# Substitutions in a minibinder against a DUF4250 protein

The target was a bacterial DUF4250 domain-containing protein.

Target sequence: MNREDVINMDANLLVSIMNMKLRDNYDSLQSLCYDLDLKEEDIVHRCKSIGYEYNKLHNQFKAF

Starting binder sequence: SKKEREIMKKLIEILDRLIEQIKDERVKSILKDLREILKKTVEDPDYPEGGGNPNFLEIALKFAKKVAKKLSPEDEKKVEELIKKLNQ

This is the structural model for those sequences.
Amino acid sequence: MNREDVINMDANLLVSIMNMKLRDNYDSLQSLCYDLDLKEEDIVHRCKSIGYEYNKLHNQFKAF
Amino acid sequence: SKKEREIMKKLIEILDRLIEQIKDERVKSILKDLREILKKTVEDPDYPEGGGNPNFLEIALKFAKKVAKKLSPEDEKKVEELIKKLNQ
């Protein structure tokens, strides 16, 4: 997954893929973005567009 | 549901074939991620379905159909049948 994918992928797929990686491979969104060379602000914006926000306590995007 | 779990299992089989055929590494990576989410959902009843997104299965099927349309008319038809089953 790269920066173009974050911009162009269906946001429902993006949320699901991010939540899998956060659950299984990364302890924070910041560490995920650093390792994969992604922009945190783009991911947050795309997920928010479909009603999901990053919840730091659960390390997951959650519906609000 | 039992129906959704059967659809997920069949989608995993289709994704395996598409992953072997696709040459675009970006699309291949996406297909692998979708397959992994499905596999974890099917294998572990405590794993959050669709990574906590209830729309995941429908959207994964639509993505798979789009990819299959370019690679495999047979698999495109199979995905369309799964979409219809999900909606009944």

Every structure and binding outcome described here was computed, and none was measured.

1. The mutant Glu36Leu with Phe63Met showed essentially no change in predicted affinity. On the binder's second helix, leucine rested against target Met20 just as glutamate had. On the third helix, methionine only grazed target Leu13, where phenylalanine had sat snugly. Both sites seemed to allow some latitude, and the starting design remained the baseline.

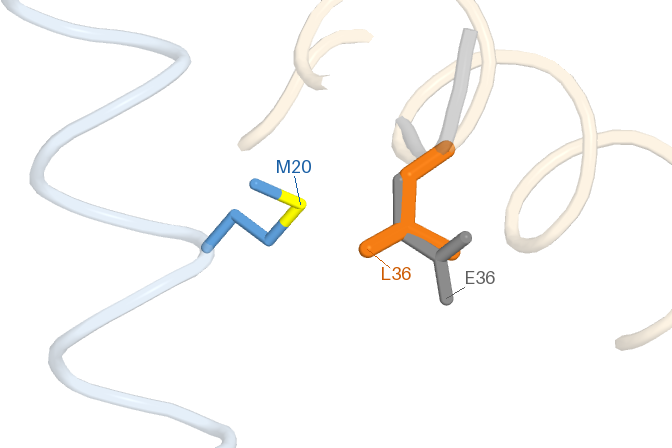
Binder Glu36Leu is shown beside target Met20, with the old side chain gray, the new one orange and the target residue blue. Here and below, any dashes link polar atoms that lie close in one sampled model; the description keeps to bonds found in a majority of the models.

2. Swapped into the baseline, Arg26Asp and Leu34Gln severely impaired predicted binding. In the second helix, Arg26 had formed a salt bridge with target Asp5, and Leu34 had touched target Ile17. The mutant could not be placed reliably, so repulsion between aspartates and the cost of burying a polar glutamine were only possible explanations.

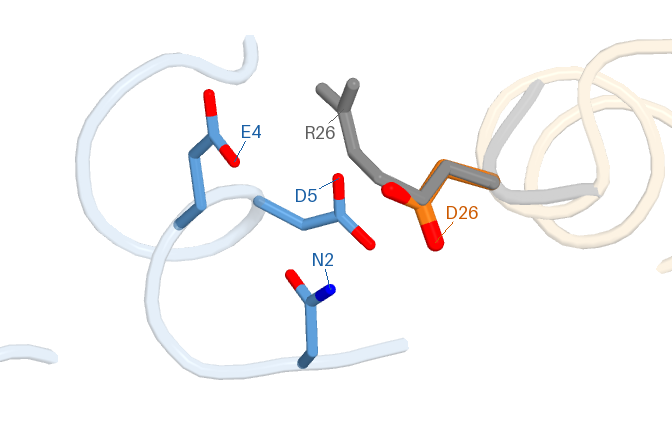
Arg26Asp is shown near target Asn2, Glu4 and Asp5, with the mutant laid onto the earlier design's pose.

3. In this binder, Gly50Ala and Phe56Glu reduced modelled binding. Loop position 50 lost its backbone hydrogen bond to target Ser16. In the third helix, Glu56 still reached Ser16 but gave up phenylalanine's contact with target Leu13, a greasy neighbour that probably suited a carboxylate poorly. Binder Leu34 also parted from target Ile17.

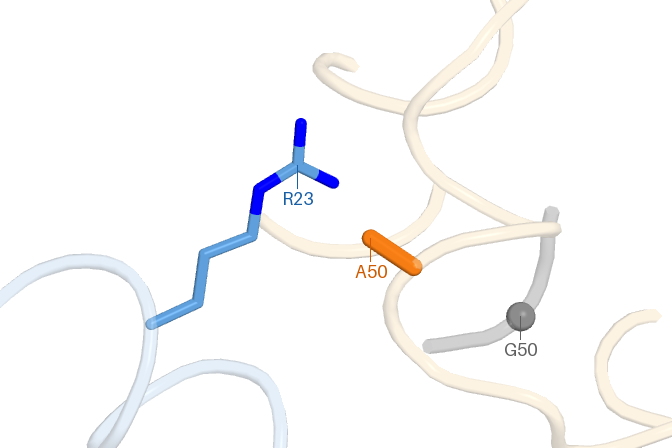
Gly50Ala is shown with target Arg23, the old binder laid onto the new pose.

4. Our model suggested that Arg26Lys and Gly51Gln hindered recognition of the target. Lysine moved the salt bridge from target Asp5 to Glu4. In the loop, Gln51 kept the backbone bond to target Asn19 and added hydrogen bonds to target Arg23 and the Met20 backbone. Losses elsewhere, including binder Phe56 against target Leu13, may have outweighed those gains.

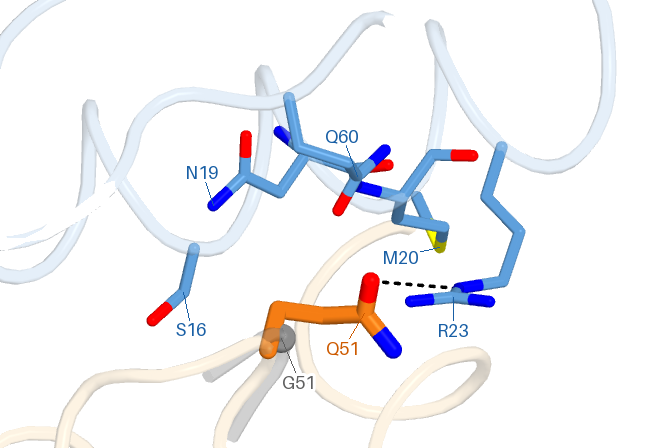
Gly51Gln is shown among target Ser16, Asn19, Met20, Arg23 and Gln60.

5. Following Arg26Ser and Ser29Lys, the target was expected to be bound about as well as before. Ser26 replaced the salt bridge to target Asp5 with a hydrogen bond, while Lys29, a turn along the helix, lost serine's bond to the backbone of target Met1. Neither original interaction appeared indispensable. The starting design was still the baseline.

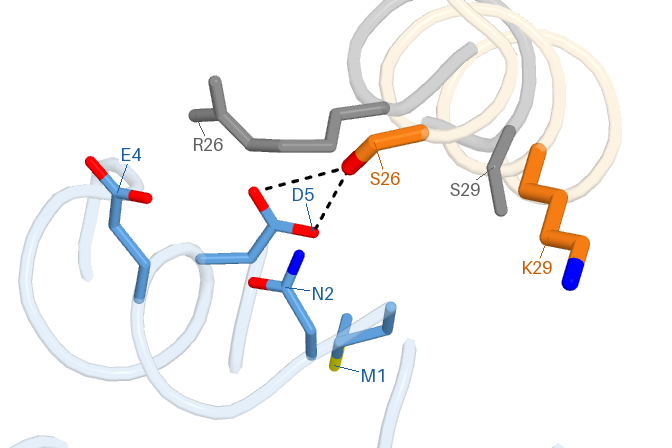
Arg26Ser and Ser29Lys are shown with target Met1, Asn2, Glu4 and Asp5.

6. The binder was altered by Leu34Ile and Gly51Ala, and its predicted grip tightened greatly. Position 34 shifted from target Ile17 to Leu13. Ala51 kept the backbone bond to target Asn19 and settled against Ser16. Binder Lys40 also reached target Met20, and binder Asn53 gained a hydrogen bond to target Tyr52. A better hydrophobic fit or a less flexible loop could have been responsible. Both substitutions entered the baseline.

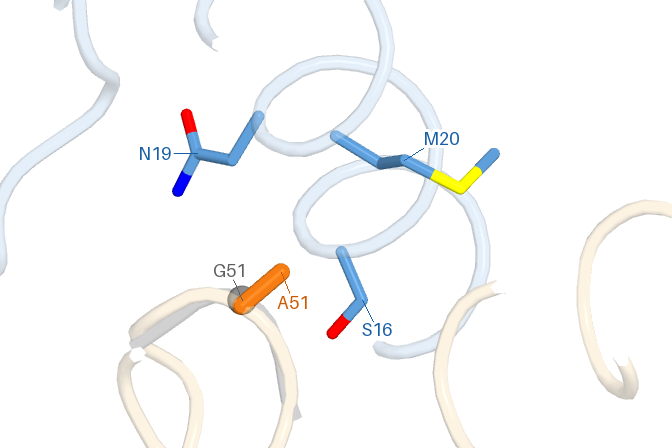
Gly51Ala is shown with target Ser16, Asn19 and Met20.

7. The mutant Lys40Arg with Gly50Thr showed a loss in predicted affinity. In the second helix, arginine preserved the salt bridge to target Asp24 but left Met20. Thr50 made no lasting contact, and binder Glu49 took over the backbone bond to target Ser16. This suggested a rearranged loop, perhaps because branched threonine allows fewer backbone shapes than glycine.

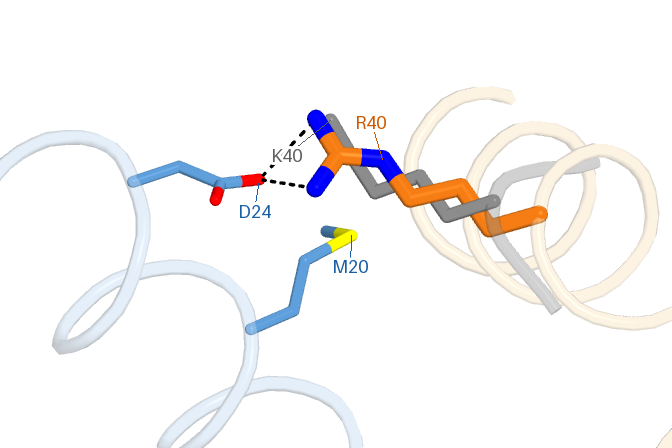
Lys40Arg is shown with target Met20 and Asp24.

8. Introduced into the baseline, Ile30Tyr and Gly50Gln sharply impaired computed binding. In the second helix, Tyr30 retained isoleucine's contact with target Met9 and added a hydrogen bond to Asp5. Gln50 kept the backbone bond to target Ser16. Binder Lys40 left target Met20, but the contacts hardly explained so large a decline.

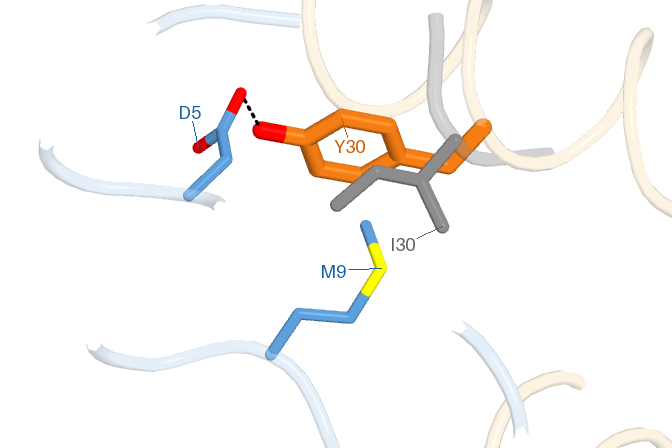
Ile30Tyr is shown with target Asp5 and Met9.

9. In this binder, Ile30Lys and Tyr47Ile greatly reduced predicted binding. Lys30 still touched target Met9 and formed a salt bridge with Asp5, while loop residue Ile47 lay against target Arg23 as tyrosine had. Binder Lys40, however, left target Met20 and came close to the likewise positive Arg23. That repulsion, or a charge beside nonpolar Met9, may have contributed.

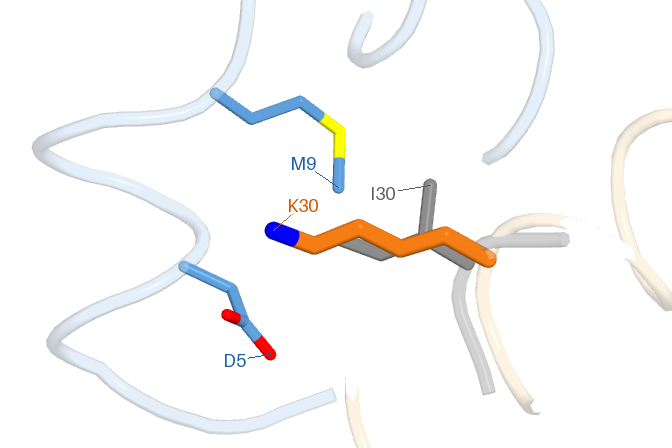
Ile30Lys is shown with target Asp5 and Met9.

10. Our model suggested that Ile37Trp and Ala51Met strongly hindered recognition. From the second helix, Ile37 had spanned target Ser16, Ile17 and Met20, whereas tryptophan reached only Met20. Met51 lost alanine's hold on target Ser16 and Asn19 and merely brushed Arg23. Neighbouring loop hydrogen bonds also disappeared, as though the added bulk prevented close seating.

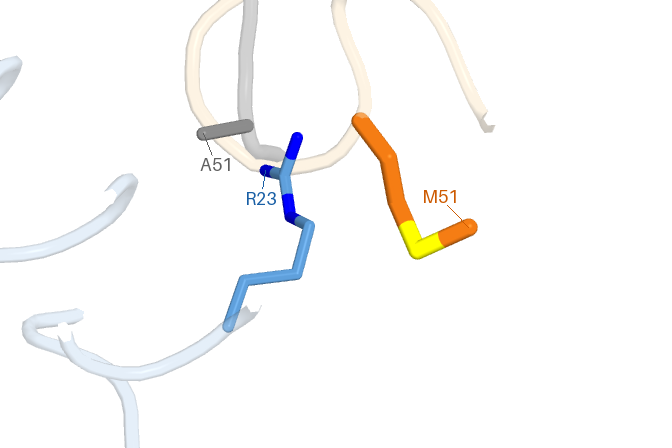
Ala51Met is shown with target Arg23, the old binder laid onto the new pose.

11. Following Ile34Val and Gly52Leu, the target was predicted to be bound far worse than by the baseline. Valine, a carbon smaller, scarcely reached target Leu13. Loop position 52 only skimmed target Tyr52 before and after, but binder Gly50 lost its bond to target Ser16. Thinner packing or a distorted loop was a plausible cause.

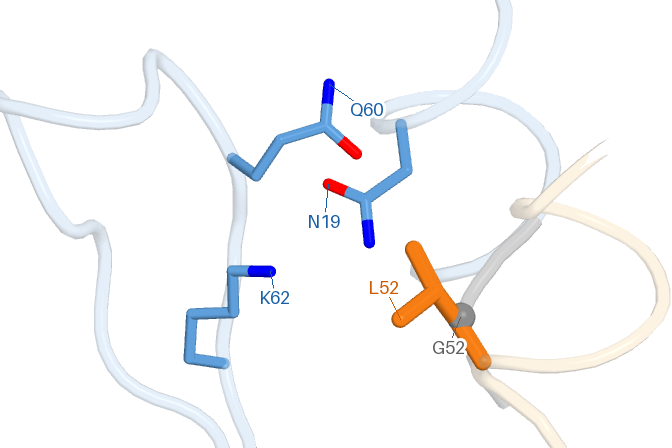
Gly52Leu is shown with target Asn19, Gln60 and Lys62.

12. The binder was altered by Glu36Val and Pro48Leu, and its modelled grip loosened. Val36 stayed against target Met20, but Leu48 lost proline's contact with target Arg23, and binder Gly50 and Ala51 gave up their interactions with target Ser16. Proline's rigid ring may have helped to shape the loop.

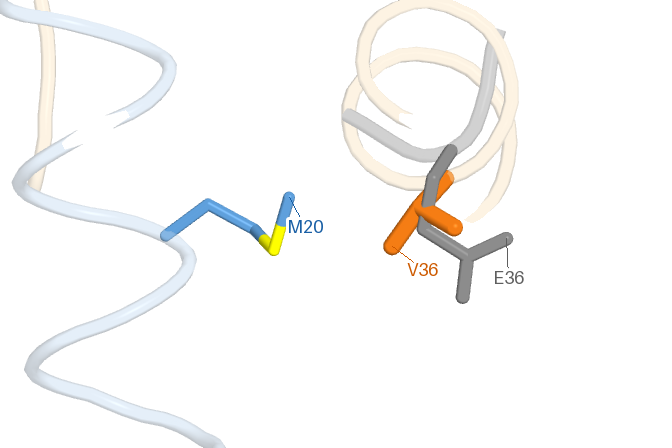
Glu36Val is shown with target Met20.

13. The mutant Glu36Leu with Asn55Asp showed a drop in computed affinity. The contacts offered no explanation: position 36 still met target Met20, and position 55, in the third helix, still lay at the fringe of target Asn12. Since Glu36Leu had been tolerated in the first mutant, suspicion fell on the new charge at 55, though it was never tested alone.

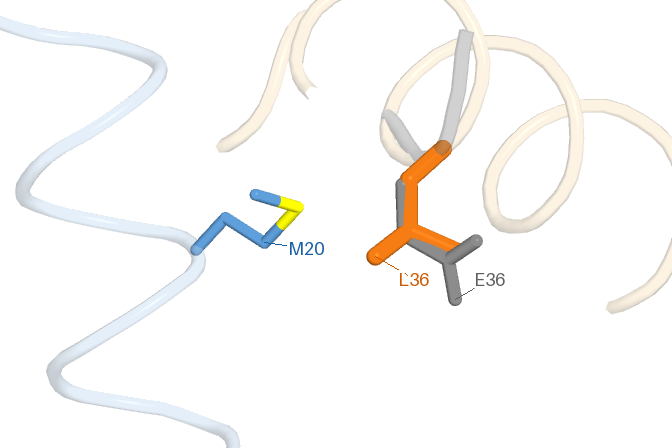
Glu36Leu is shown with target Met20.

14. Swapped into the baseline, Ile30Leu and Gly52Asn impaired predicted binding. Leucine maintained the contact with target Met9, Asn52 gained a hydrogen bond to target Gln60, and binder Asn53 gained one to target Ser16. These additions did not explain the decline, which might have reflected backbone strain without glycine. The sixth mutant remained the baseline.

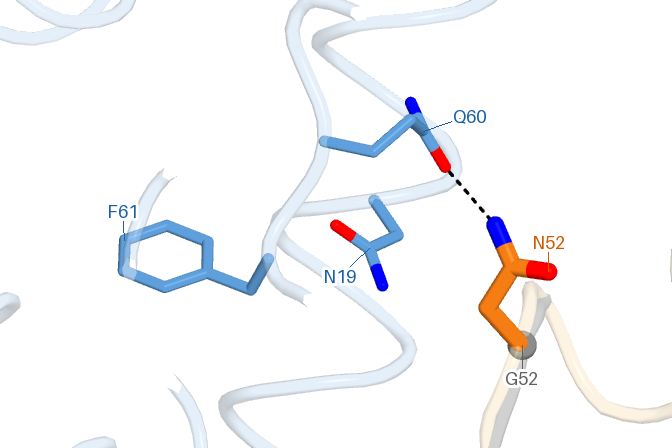
Gly52Asn is shown with target Asn19, Gln60 and Phe61.

15. In this binder, Arg26Ser and Glu58Pro boosted predicted binding. Position 26 traded salt bridges with target Glu4 and Asp5 for a hydrogen bond to Asp5, and binder Ser29 regained its bond to the backbone of target Met1. Position 58, in the third helix, had no persistent target contact in either form, so any effect of proline was presumably on binder shape. Both substitutions were carried forward.

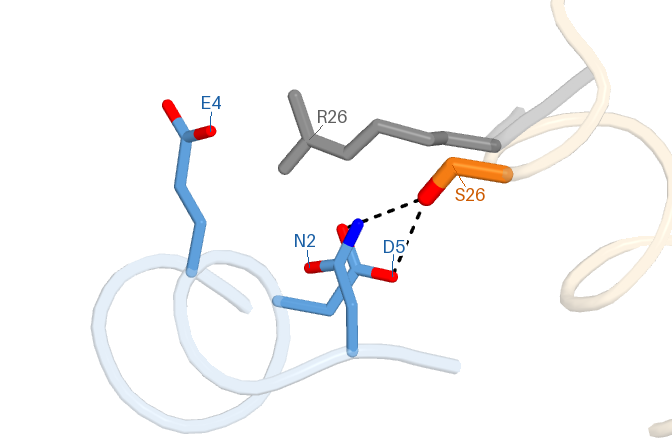
Arg26Ser is shown with target Asn2, Glu4 and Asp5.

16. Our model suggested that Ala51Ser and Asn53Tyr left recognition about the same. Ser51 let go of target Ser16 and Asn19. Tyr53 exchanged asparagine's hydrogen bonds to target Asn12 and Tyr52 for a backbone bond to Tyr52. Binder Gly50 and Lys40 also parted from target Ser16 and Met20, respectively. Why these losses cost so little was unclear, and the baseline stayed as it was.

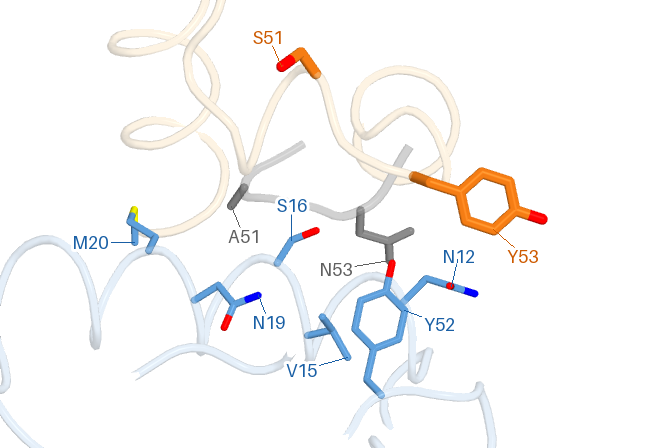
Asn53Tyr and Ala51Ser are shown with target Asn12, Val15, Ser16, Asn19, Met20 and Tyr52.

17. Following Ser29Glu and Ile59Ala, the target was expected to be bound better than by the baseline. Glu29 kept the hydrogen bond to the backbone of target Met1. In the third helix, Ala59 retained target Leu13 but shed isoleucine's contacts with Asp10 and Asn12. Both new residues generally favor helices, which might explain a gain that the contacts did not. Both were kept.

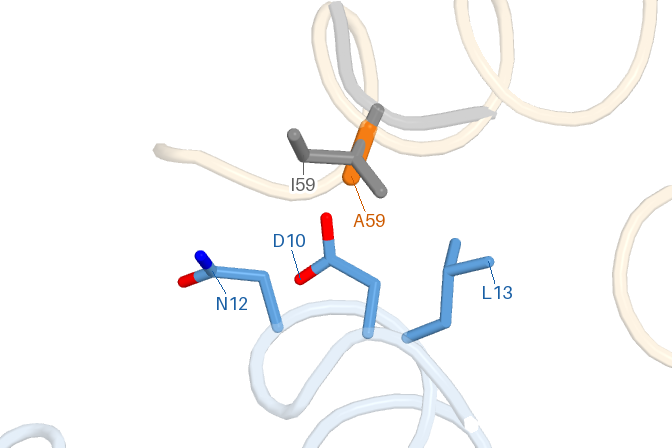
Ile59Ala is shown with target Asp10, Asn12 and Leu13.

That mutant was the best design overall, and it was predicted to bind far better than the start, with a confidently modelled interface. It carried Arg26Ser, Ser29Glu, Leu34Ile, Gly51Ala, Glu58Pro and Ile59Ala.

Final binder sequence: SKKEREIMKKLIEILDRLIEQIKDESVKEILKDIREILKKTVEDPDYPEGAGNPNFLPAALKFAKKVAKKLSPEDEKKVEELIKKLNQ

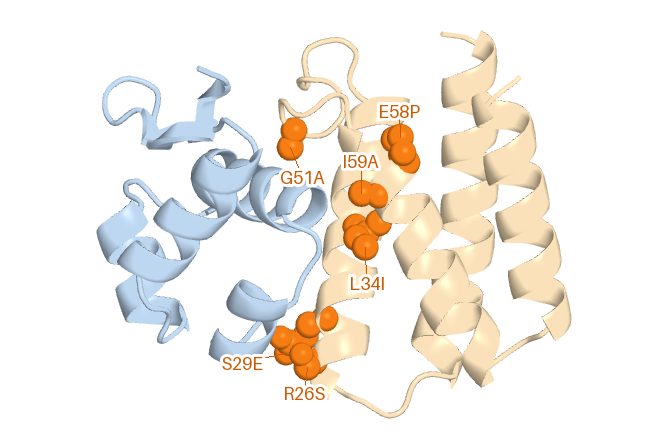
The final complex is shown with the target pale blue, the binder pale orange and the side chains that differ from the start as orange spheres.

So what did this target want? Because substitutions came in pairs, the preferences at single positions remained inferences. The predictions favored closely fitted nonpolar side chains over target Met9, Leu13, Ile17 and Met20, supplied by binder Ile30, Ile34, Ile37, Phe56, Phe63 and a small Ala59. Around them, binder Asp33 and Lys40 paired with the opposite charges of target Lys21 and Asp24, while binder Ser26 and Glu29 offered hydrogen bonds to target Asp5 and Met1.

In the binder's loop, the predictions favored proline at 48, glycine at 50 and 52, and a small residue at 51, which let the backbone approach target Ser16 and Asn19. They disfavored mutants that put bulk at binder positions 37 or 51, replaced Ile30 or either remaining glycine, shrank Ile34, or brought polar groups to 34 or 56. Extra hydrogen bonds and salt bridges were no guarantee of better predicted binding, which seemed to depend more on a close hydrophobic fit and a compact loop.